Designing a minibinder against a putative pterin-4-alpha-carbinolamine dehydratase

The target is a putative bacterial pterin-4-alpha-carbinolamine dehydratase.

Target sequence: MADKMDARQIKEALASLPGWRLNEAYTGIKGDKSPHDAIERAFDFPDFSAAWGFMNRCALEAEKGDHHPDWSNCYNQVVVRLTTHHCGGVSELDFALARRMNAFCNQR

Starting binder sequence: SSEEIEKLESPEDYLLAADKIYKETDVDDEEEVKEAEEELMEIMKKLFAKIFGDDDDEYVEVNFPGINKIIRISKDGSKYPQIYIRNERVDESQ

This is the structural model for those sequences.
Amino acid sequence: MADKMDARQIKEALASLPGWRLNEAYTGIKGDKSPHDAIERAFDFPDFSAAWGFMNRCALEAEKGDHHPDWSNCYNQVVVRLTTHHCGGVSELDFALARRMNAFCNQR
Amino acid sequence: SSEEIEKLESPEDYLLAADKIYKETDVDDEEEVKEAEEELMEIMKKLFAKIFGDDDDEYVEVNFPGINKIIRISKDGSKYPQIYIRNERVDESQ
Repeated sequence: MADKMDARQIKEALASLPGWRLNEAYTGIKGDKSPHDAIERAFDFPDFSAAWGFMNRCALEAEKGDHHPDWSNCYNQVVVRLTTHHCGGVSELDFALARRMNAFCNQR
Repeated sequence: SSEEIEKLESPEDYLLAADKIYKETDVDDEEEVKEAEEELMEIMKKLFAKIFGDDDDEYVEVNFPGINKIIRISKDGSKYPQIYIRNERVDESQ
């Protein structure tokens, strides 16, 4: 039910979302999807345990909200991309999860 | 629980146990969240110990049907490998 946001709406919403940016040519985590909008951020932590703990807390939140990220972890870094497949781009669901991820990052 | 985690054998078993915790935890219950975080960390430590006990493989891929959780772990010479988790809710055939 979430509506696809256009680039102007996304840029306005990003103004209040530190660390995130628009990727207009995202092709999925395997690079096998047609280009579409996603918002993305890299999170850095002191060590692997902190990064993994962040991912676990976000995964709990994602399951509750039934909206999941495309993401990866390398040691202390977590790279996150959010997109809403059924609308073919970015929706308010992506921004809602992104705000939660920022909150979890700041608490750790 | 610790007893359930100790019975797990394959990398896929560890991921299924983690998936169950993700789906069943009440995120509004602070004690359940705390317990879930501890169990998830223990599961991942055991998964890594299992994977790195086989030094010949460059990658291990595990898929969960329906959510498309893919974990790809590369042998990159570090203690903590590069891990990719893909949660795709897609009807890509449409």

All structures and binding outcomes here are computed predictions, not measurements.

The first round makes two swaps in the binder's loops, Val27→Phe and Tyr80→Arg. Val27 rests against target Leu60 and Lys64, and Tyr80 against target Phe48 and Tyr75. Built from the starting sequence, this variant is predicted to be the weaker binder, so the start remains the working design. The variant cannot be placed reliably on the target. Crowding at 27 or the loss of an aromatic contact at 80 could be responsible.

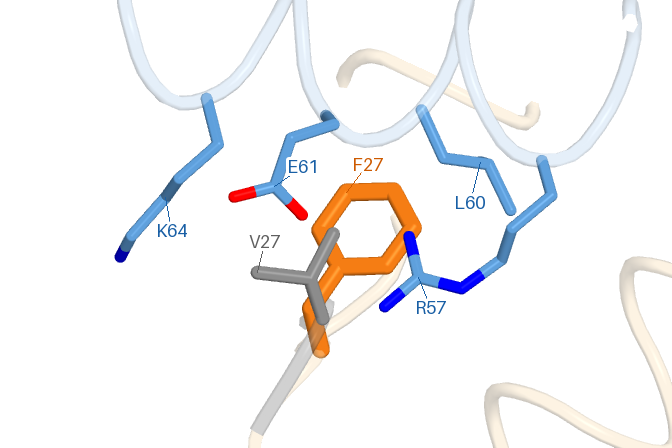
Val27→Phe near target Leu60 and Lys64, laid onto the earlier pose, with the old side chain gray, the new one orange and target residues blue. The close-ups each come from a single predicted structure, whose polar contacts are dashed; the text goes by what most predictions agree on, which may be fewer bonds.

Next come Tyr22→Lys and Tyr84→Glu. Binder Tyr22 hydrogen-bonds to target Asn56 and touches Ala59 and Glu63, while binder Tyr84 lies against target Ser72. Swap these in and the design ends up a stronger predicted binder, so both are kept. Lys22 lies along target Ala59, Leu60 and Glu63, and Glu84 only grazes target Ile29, Trp71 and Ser72. Lysine's long, positively tipped chain may suit a nonpolar patch bordered by an acid, though either swap could supply the gain.

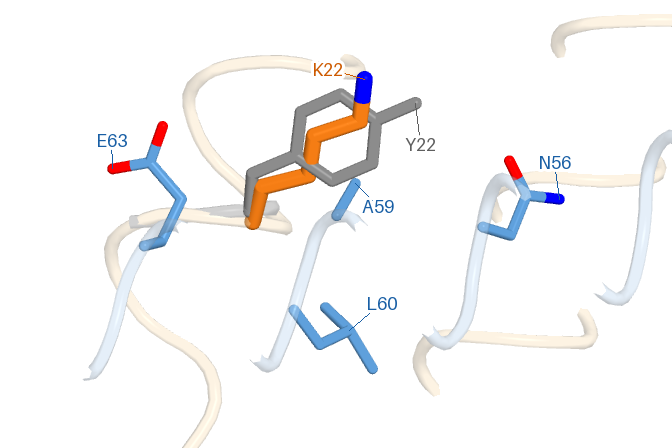
Tyr22→Lys beside target Asn56, Ala59, Leu60 and Glu63.

Round three combines Asp28→Glu, Glu37→Phe, Phe48→Trp and Gln82→Arg. Asp28 forms a salt bridge with target Lys64, and Glu37 brushes target Asn56 and Arg57. Binder Phe48 meets the target's own Phe48, and Gln82 meets target Cys74. If these swaps were made, binding would be expected to suffer badly. No dependable complex emerges, and the enlarged side chains may simply not fit.

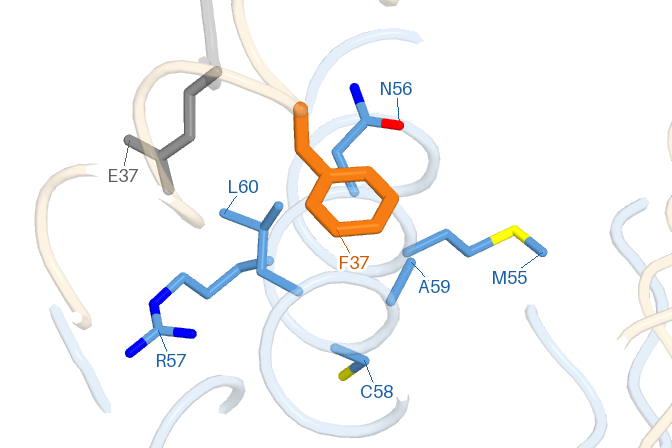
Glu37→Phe on the earlier pose, near target Asn56, Arg57 and Leu60.

Val33→Leu, Leu40→Phe and Met44→Gly all fall in the binder's third helix. Val33 touches target Arg57, Leu40 target Asn56, and Met44 target Phe48 and Trp52. The bottom line is much poorer predicted binding, with no trustworthy placement. Glycine removes the side chain covering those aromatic rings and tends to destabilize helices, which makes it one plausible cause.

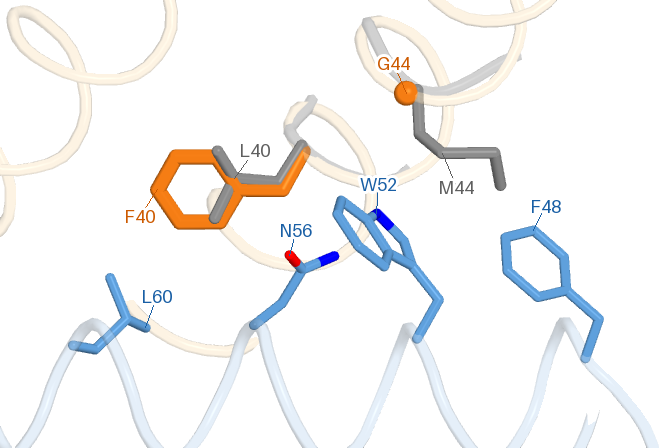
Leu40→Phe and Met44→Gly on the earlier pose, with target Phe48, Trp52, Asn56 and Leu60.

Round five tries Leu40→His, Arg86→Trp and Asn87→Thr. Leu40 sits against target Asn56. Arg86 lies on target Ile29 and Lys30, despite sharing the lysine's charge, and Asn87 hydrogen-bonds to target His68. In this mutant, modelled binding is diminished. Its geometry is uncertain, but losing that hydrogen bond or making position 40 more polar could contribute.

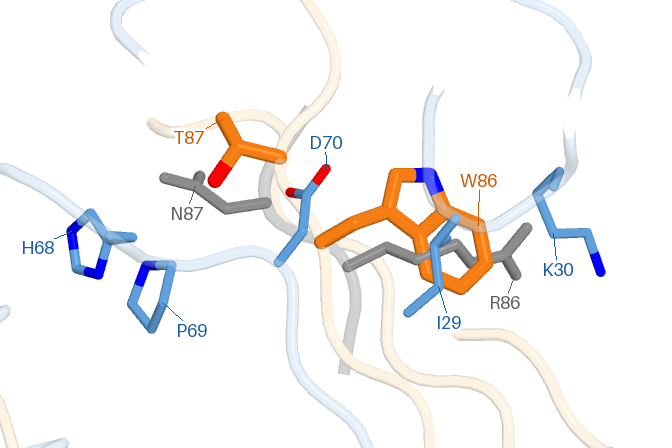
Arg86→Trp and Asn87→Thr near target Ile29, Lys30 and His68.

Leu40→Ala, Ile85→Tyr and Glu92→Asp follow. Leu40 contacts target Asn56, and Glu92 skims target His85 and His86. Ile85, in the binder's third strand, both leans on target Trp71 and hydrogen-bonds to it backbone to backbone. Made from the working design, this variant is computed to be by far the weaker binder, and its position is unresolved. A bulky tyrosine might disturb the strand pairing, while alanine might leave a gap.

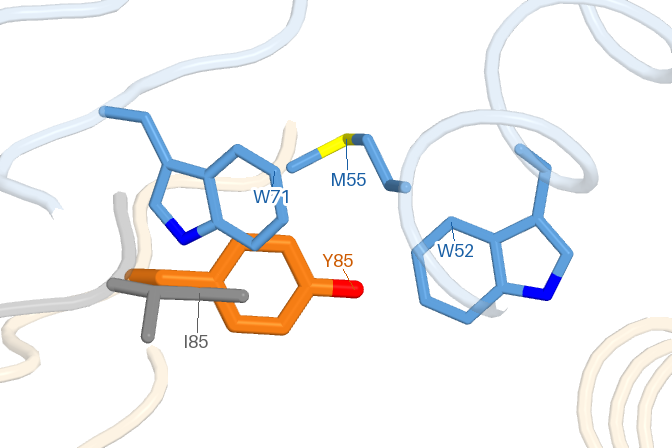
Ile85→Tyr beside target Trp52, Met55 and Trp71.

Round seven brings Lys22→Tyr, Val27→Leu and Tyr80→Leu. Lys22 touches target Ala59, Leu60 and Glu63, Val27 target Leu60 and Lys64, and Tyr80 target Phe48 and Tyr75. Put these in and the binder ends up weaker in the prediction, without a reliable arrangement. Positions 27 and 80 again change together in a setback, but undoing the earlier swap at 22 could also explain it.

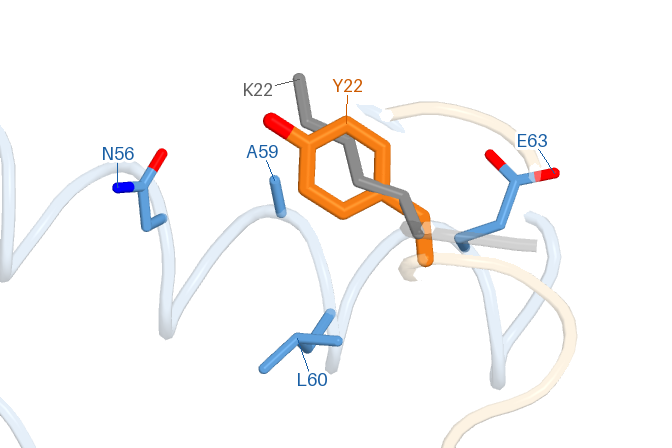
Lys22→Tyr beside target Asn56, Ala59, Leu60 and Glu63.

Leu40→Phe and Met44→Phe sit a helical turn apart, where Leu40 meets target Asn56 and Met44 covers target Phe48 and Trp52. Were both made, predicted binding would be severely compromised. No clear contacts can be read from the result. Aromatic rings often pack well together, but this helix face may lack room for more of them.

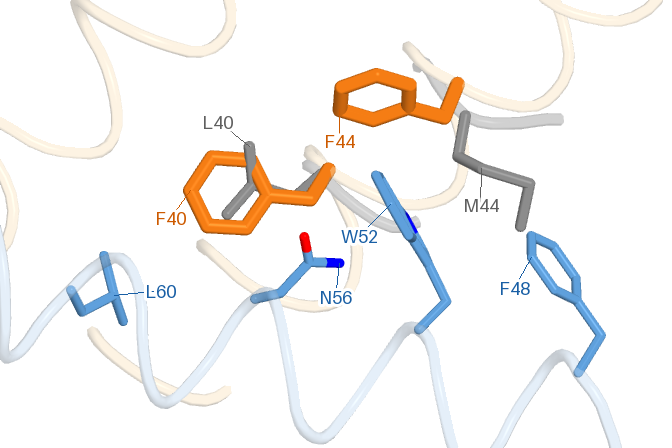
Leu40→Phe and Met44→Phe with target Phe48, Trp52, Asn56 and Leu60.

Round nine makes Met44→Lys, Asn87→Gln and Gln94→Ser. Met44 faces target Phe48 and Trp52, Asn87 hydrogen-bonds to target His68, and Gln94 has no lasting partner. The upshot is far poorer computed binding and no convincing complex. Burying lysine's charge is probably costly, and glutamine's extra length could misalign the hydrogen bond.

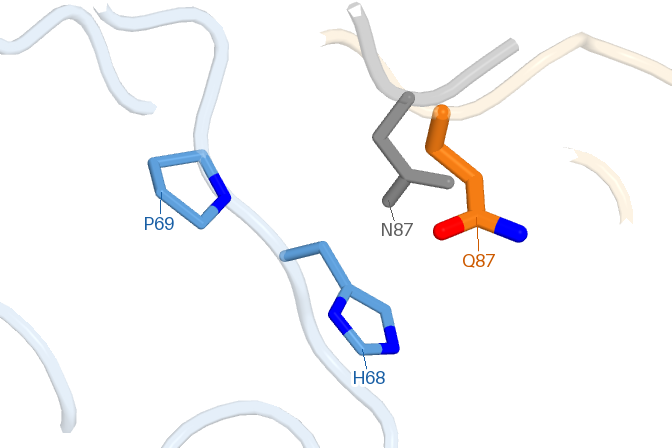
Asn87→Gln near target His68 and Pro69.

The next swaps are Lys69→Arg, Gln82→Val and Val90→Glu. Lys69 forms a salt bridge with target Glu63 and touches target His68, Gln82 rests on target Cys74, and Val90 makes no consistent contact. This mutant's predicted binding is enhanced, and it becomes the working design. Val82 keeps the Cys74 contact and Glu90 reaches target His85, while Arg69 has no stable partner in this structure. Binder Arg86 gains a salt bridge to target Asp32, and binder Glu37 settles against target Arg57. Valine's preference for strands may help, though its effect is not isolated.

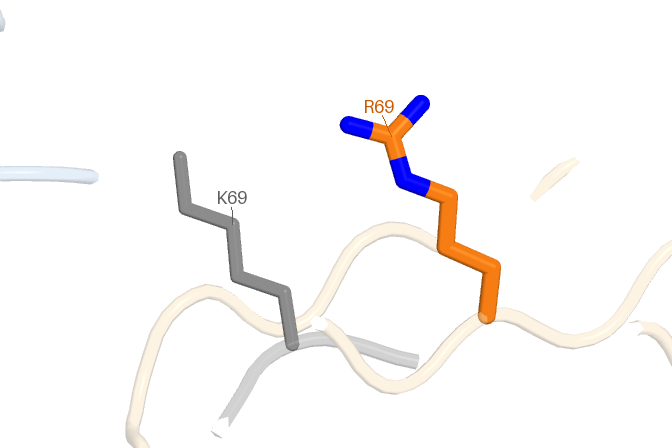
Lys69→Arg, with the old binder laid onto the new pose.

Round eleven introduces Met44→Val, Tyr59→Glu and Asp76→Asn. Only Met44 consistently touches the target, now at Trp52. The resulting variant is the stronger predicted binder, and all three swaps carry forward. Val44 contacts both target Phe48 and Trp52, while Glu59 and Asn76 stay out of the interface and binder Glu37 leaves target Arg57. Set beside the glycine, phenylalanine and lysine variants, this suggests that 44 suits a modest nonpolar side chain, although each came with other swaps.

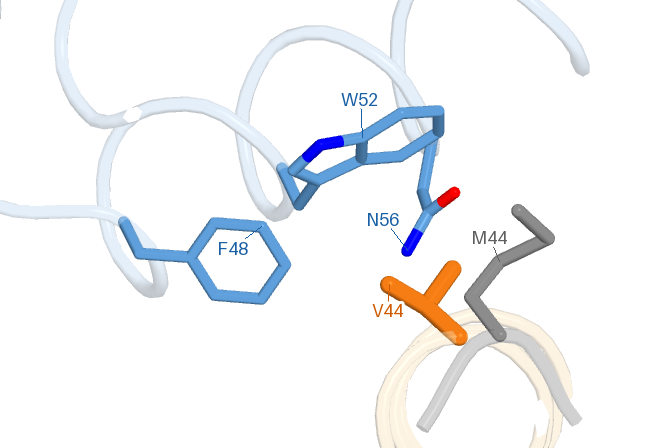
Met44→Val beside target Phe48, Trp52 and Asn56.

Ala36→Leu, Phe48→Arg, Arg86→His and Arg89→Asp come together. Ala36 touches target Leu60, and binder Phe48 touches target Phe48 and Trp52. Arg86 contacts target Ile29, Lys30 and Asp32, and Arg89 target His85. With these swapped in, the binder ends up far weaker in the model and cannot be positioned with confidence. A charge in the aromatic cluster, crowding at 36 and loss of the Asp32 salt bridge are all candidate causes.

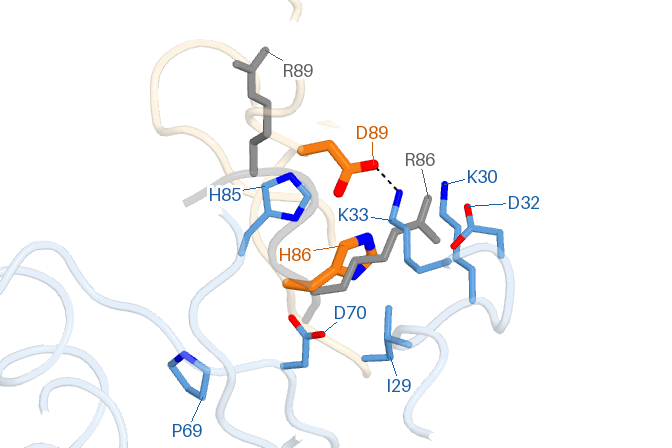
Arg86→His and Arg89→Asp near target Ile29, Lys30, Asp32 and His85.

Round thirteen tries Phe48→Ile, Ile83→Asp and Glu92→Asp. Binder Phe48 lies against target Phe48 and Trp52. Ile83 shares that tryptophan and pairs its backbone with target Asn73, while Glu92 has no regular contact. If these were made, binding would be expected to fall sharply. The complex is too uncertain to inspect, but aspartate is generally a poor fit for both a strand and a nonpolar surface.

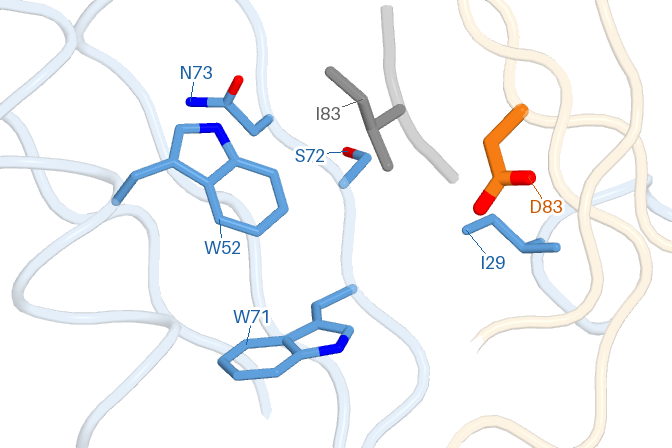
Ile83→Asp on the earlier pose, near target Trp52, Trp71 and Asn73.

Next are Met41→Lys, Glu88→Gln and Glu92→Arg. Met41 covers target Ser49 and Trp52, Glu88 just reaches target Lys33, and Glu92 remains unengaged. The net result is much poorer predicted binding. Lys41 loses the tryptophan and only brushes target Ser49 and Asn56, and neither Gln88 nor Arg92 holds a contact. Binder Val44 loses target Phe48, although binder Glu37 regains target Arg57. Weakened packing over the aromatic patch is the likeliest explanation.

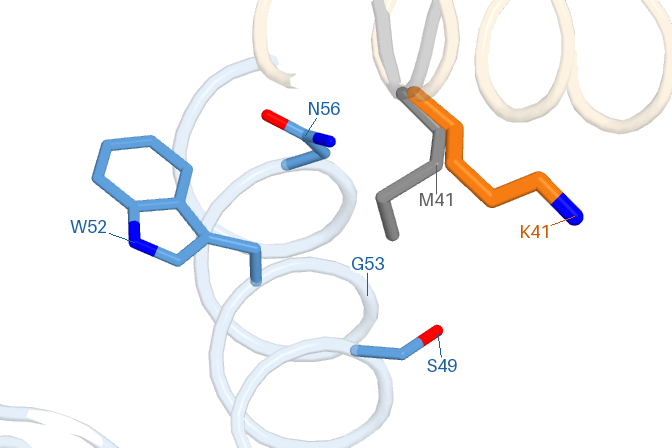
Met41→Lys beside target Ser49, Trp52 and Asn56.

Round fifteen makes Leu40→Glu, Met41→Glu and Arg69→Lys. Leu40 touches target Asn56 and Leu60, and Met41 target Ser49 and Trp52. Arg69 now has a salt bridge to target Glu63 and a hydrogen bond to target His68. The mutant's computed binding is greatly diminished. None of the new side chains engages, and the binder shifts: its Glu12, Leu15 and Leu16 meet target Phe48, while its Lys22 leaves target Ala59 and Leu60. The added acids probably make the original helix face too costly to bury.

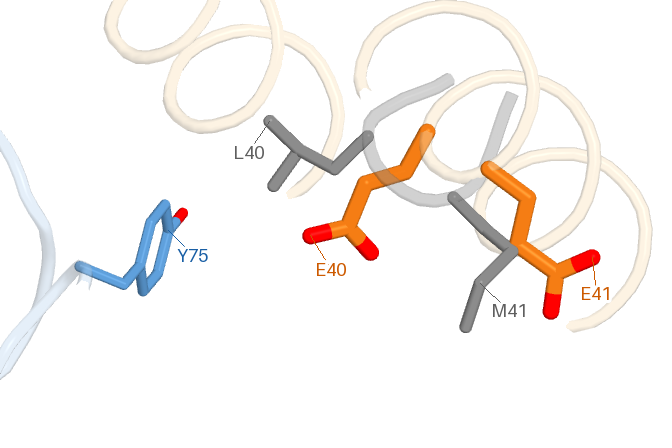
Met41→Glu and Leu40→Glu with target Tyr75, the old binder laid onto the new pose.

Thr25→Leu and Arg89→Ile alter binder loops, where Thr25 touches target Leu60 and Arg89 target His85. Built on the working design, this variant is predicted to be a much weaker binder, with no well-defined docking. The contacts do not reveal which swap is responsible, but adding hydrophobic side chains is evidently no guarantee of a gain.

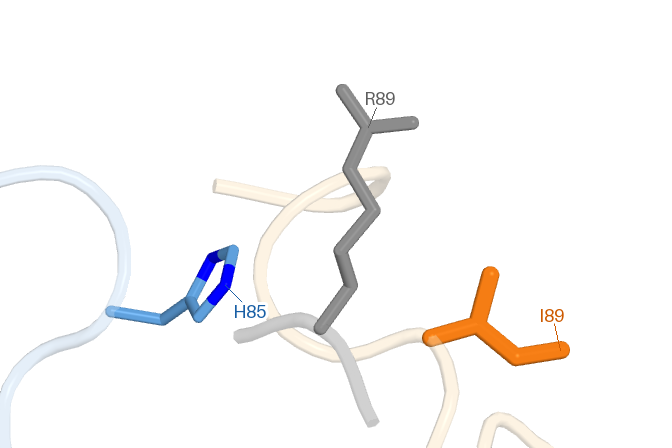
Arg89→Ile near target His85.

Round seventeen combines Glu35→Lys, Phe64→Leu, Glu88→Ala and Asp91→Asn. Glu88 grazes target Lys33, and the others have no persistent target contact. The bottom line is improved predicted binding, and the working design takes all four. None of the new residues holds onto the target, so the contacts leave this gain unexplained.

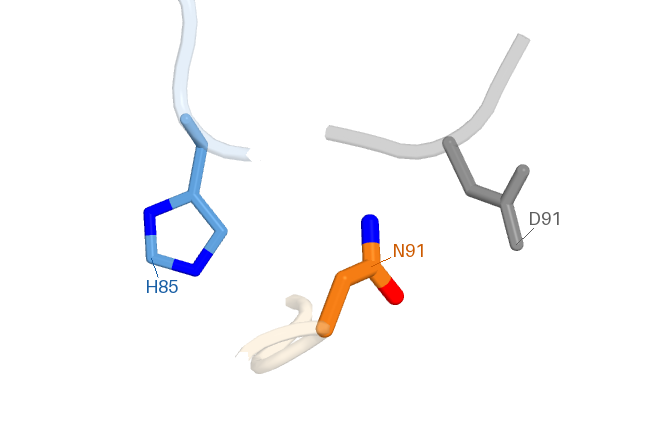
Asp91→Asn near target His85, the old binder laid onto the new pose.

Ser10→Thr, Ile71→Val and Glu92→Lys follow. Of these binder positions, only Glu92 reaches the target, lightly, at His85. If these swaps were made, binding would be expected to improve, so they are kept. The new side chains make no sustained target contact. Elsewhere, binder Lys23 gains a salt bridge to target Glu63, Ile83 meets target Asn73 and Arg86 meets target Asp70, while Val33 leaves target Arg57. The benefit may therefore be indirect.

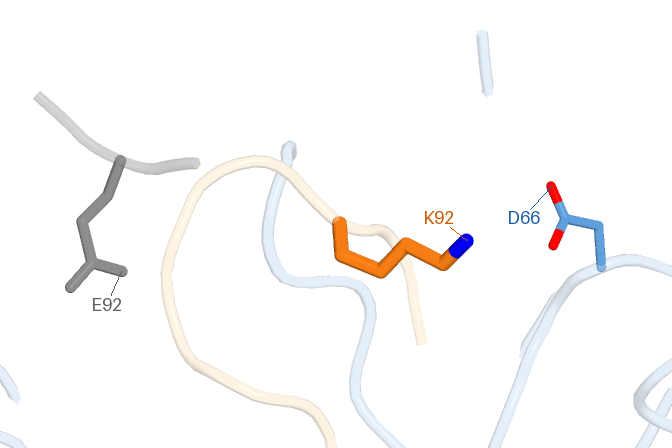
Glu92→Lys near target Asp66, the old binder laid onto the new pose.

This working design is the best overall. It carries the swaps from rounds two, ten, eleven, seventeen and eighteen, has a confidently modelled interface, and is predicted to bind far better than the start.

Final binder sequence: SSEEIEKLETPEDYLLAADKIKKETDVDDEEEVKKAEEELMEIVKKLFAKIFGDDDDEEVEVNLPGINRIVRISKNGSKYPVIEIRNARENKSQ

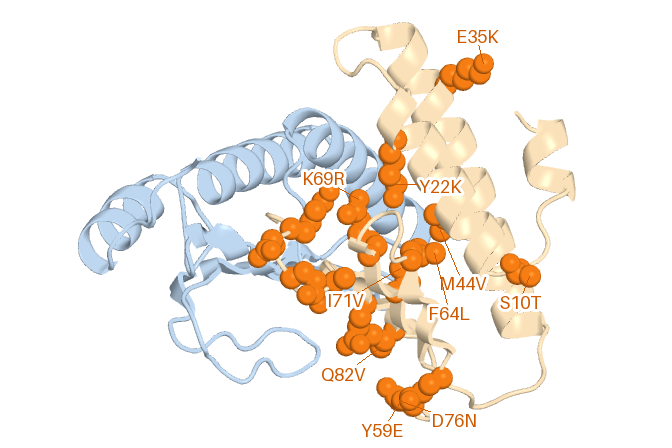
The final complex, with the target pale blue, the binder pale orange and side chains that differ from the start as orange spheres.

The predictions favor nonpolar cover over target Phe48 and Trp52, supplied by binder Met41, Val44, Phe48 and Ile83, with Leu40 alongside at target Asn56. They also favor an intact third strand, where binder Ile83 and Ile85 pair their backbones with target Asn73 and Trp71, and Val82 sits on target Cys74.

Around that core, the preferred design keeps compact Thr25, Val27 and Ala36 against target Leu60, and aromatic Tyr80 against target Tyr75. Its charges largely complement the target's: Lys22, Lys23 and Arg69 gather at target Glu63, Asp28 pairs with target Lys64, and Arg89 reaches target Asp32 and His85. Binder Arg86 and Asn87 add packing and hydrogen bonds near target Asp70 and His68.

The predictions argue against charge at binder positions 40, 41, 44, 48 and 83, aromatic bulk at 40, 44 and 85, glycine at 44, and replacing Arg89. Because every round changes several residues, these preferences are inferred from combinations and are not established for any single swap.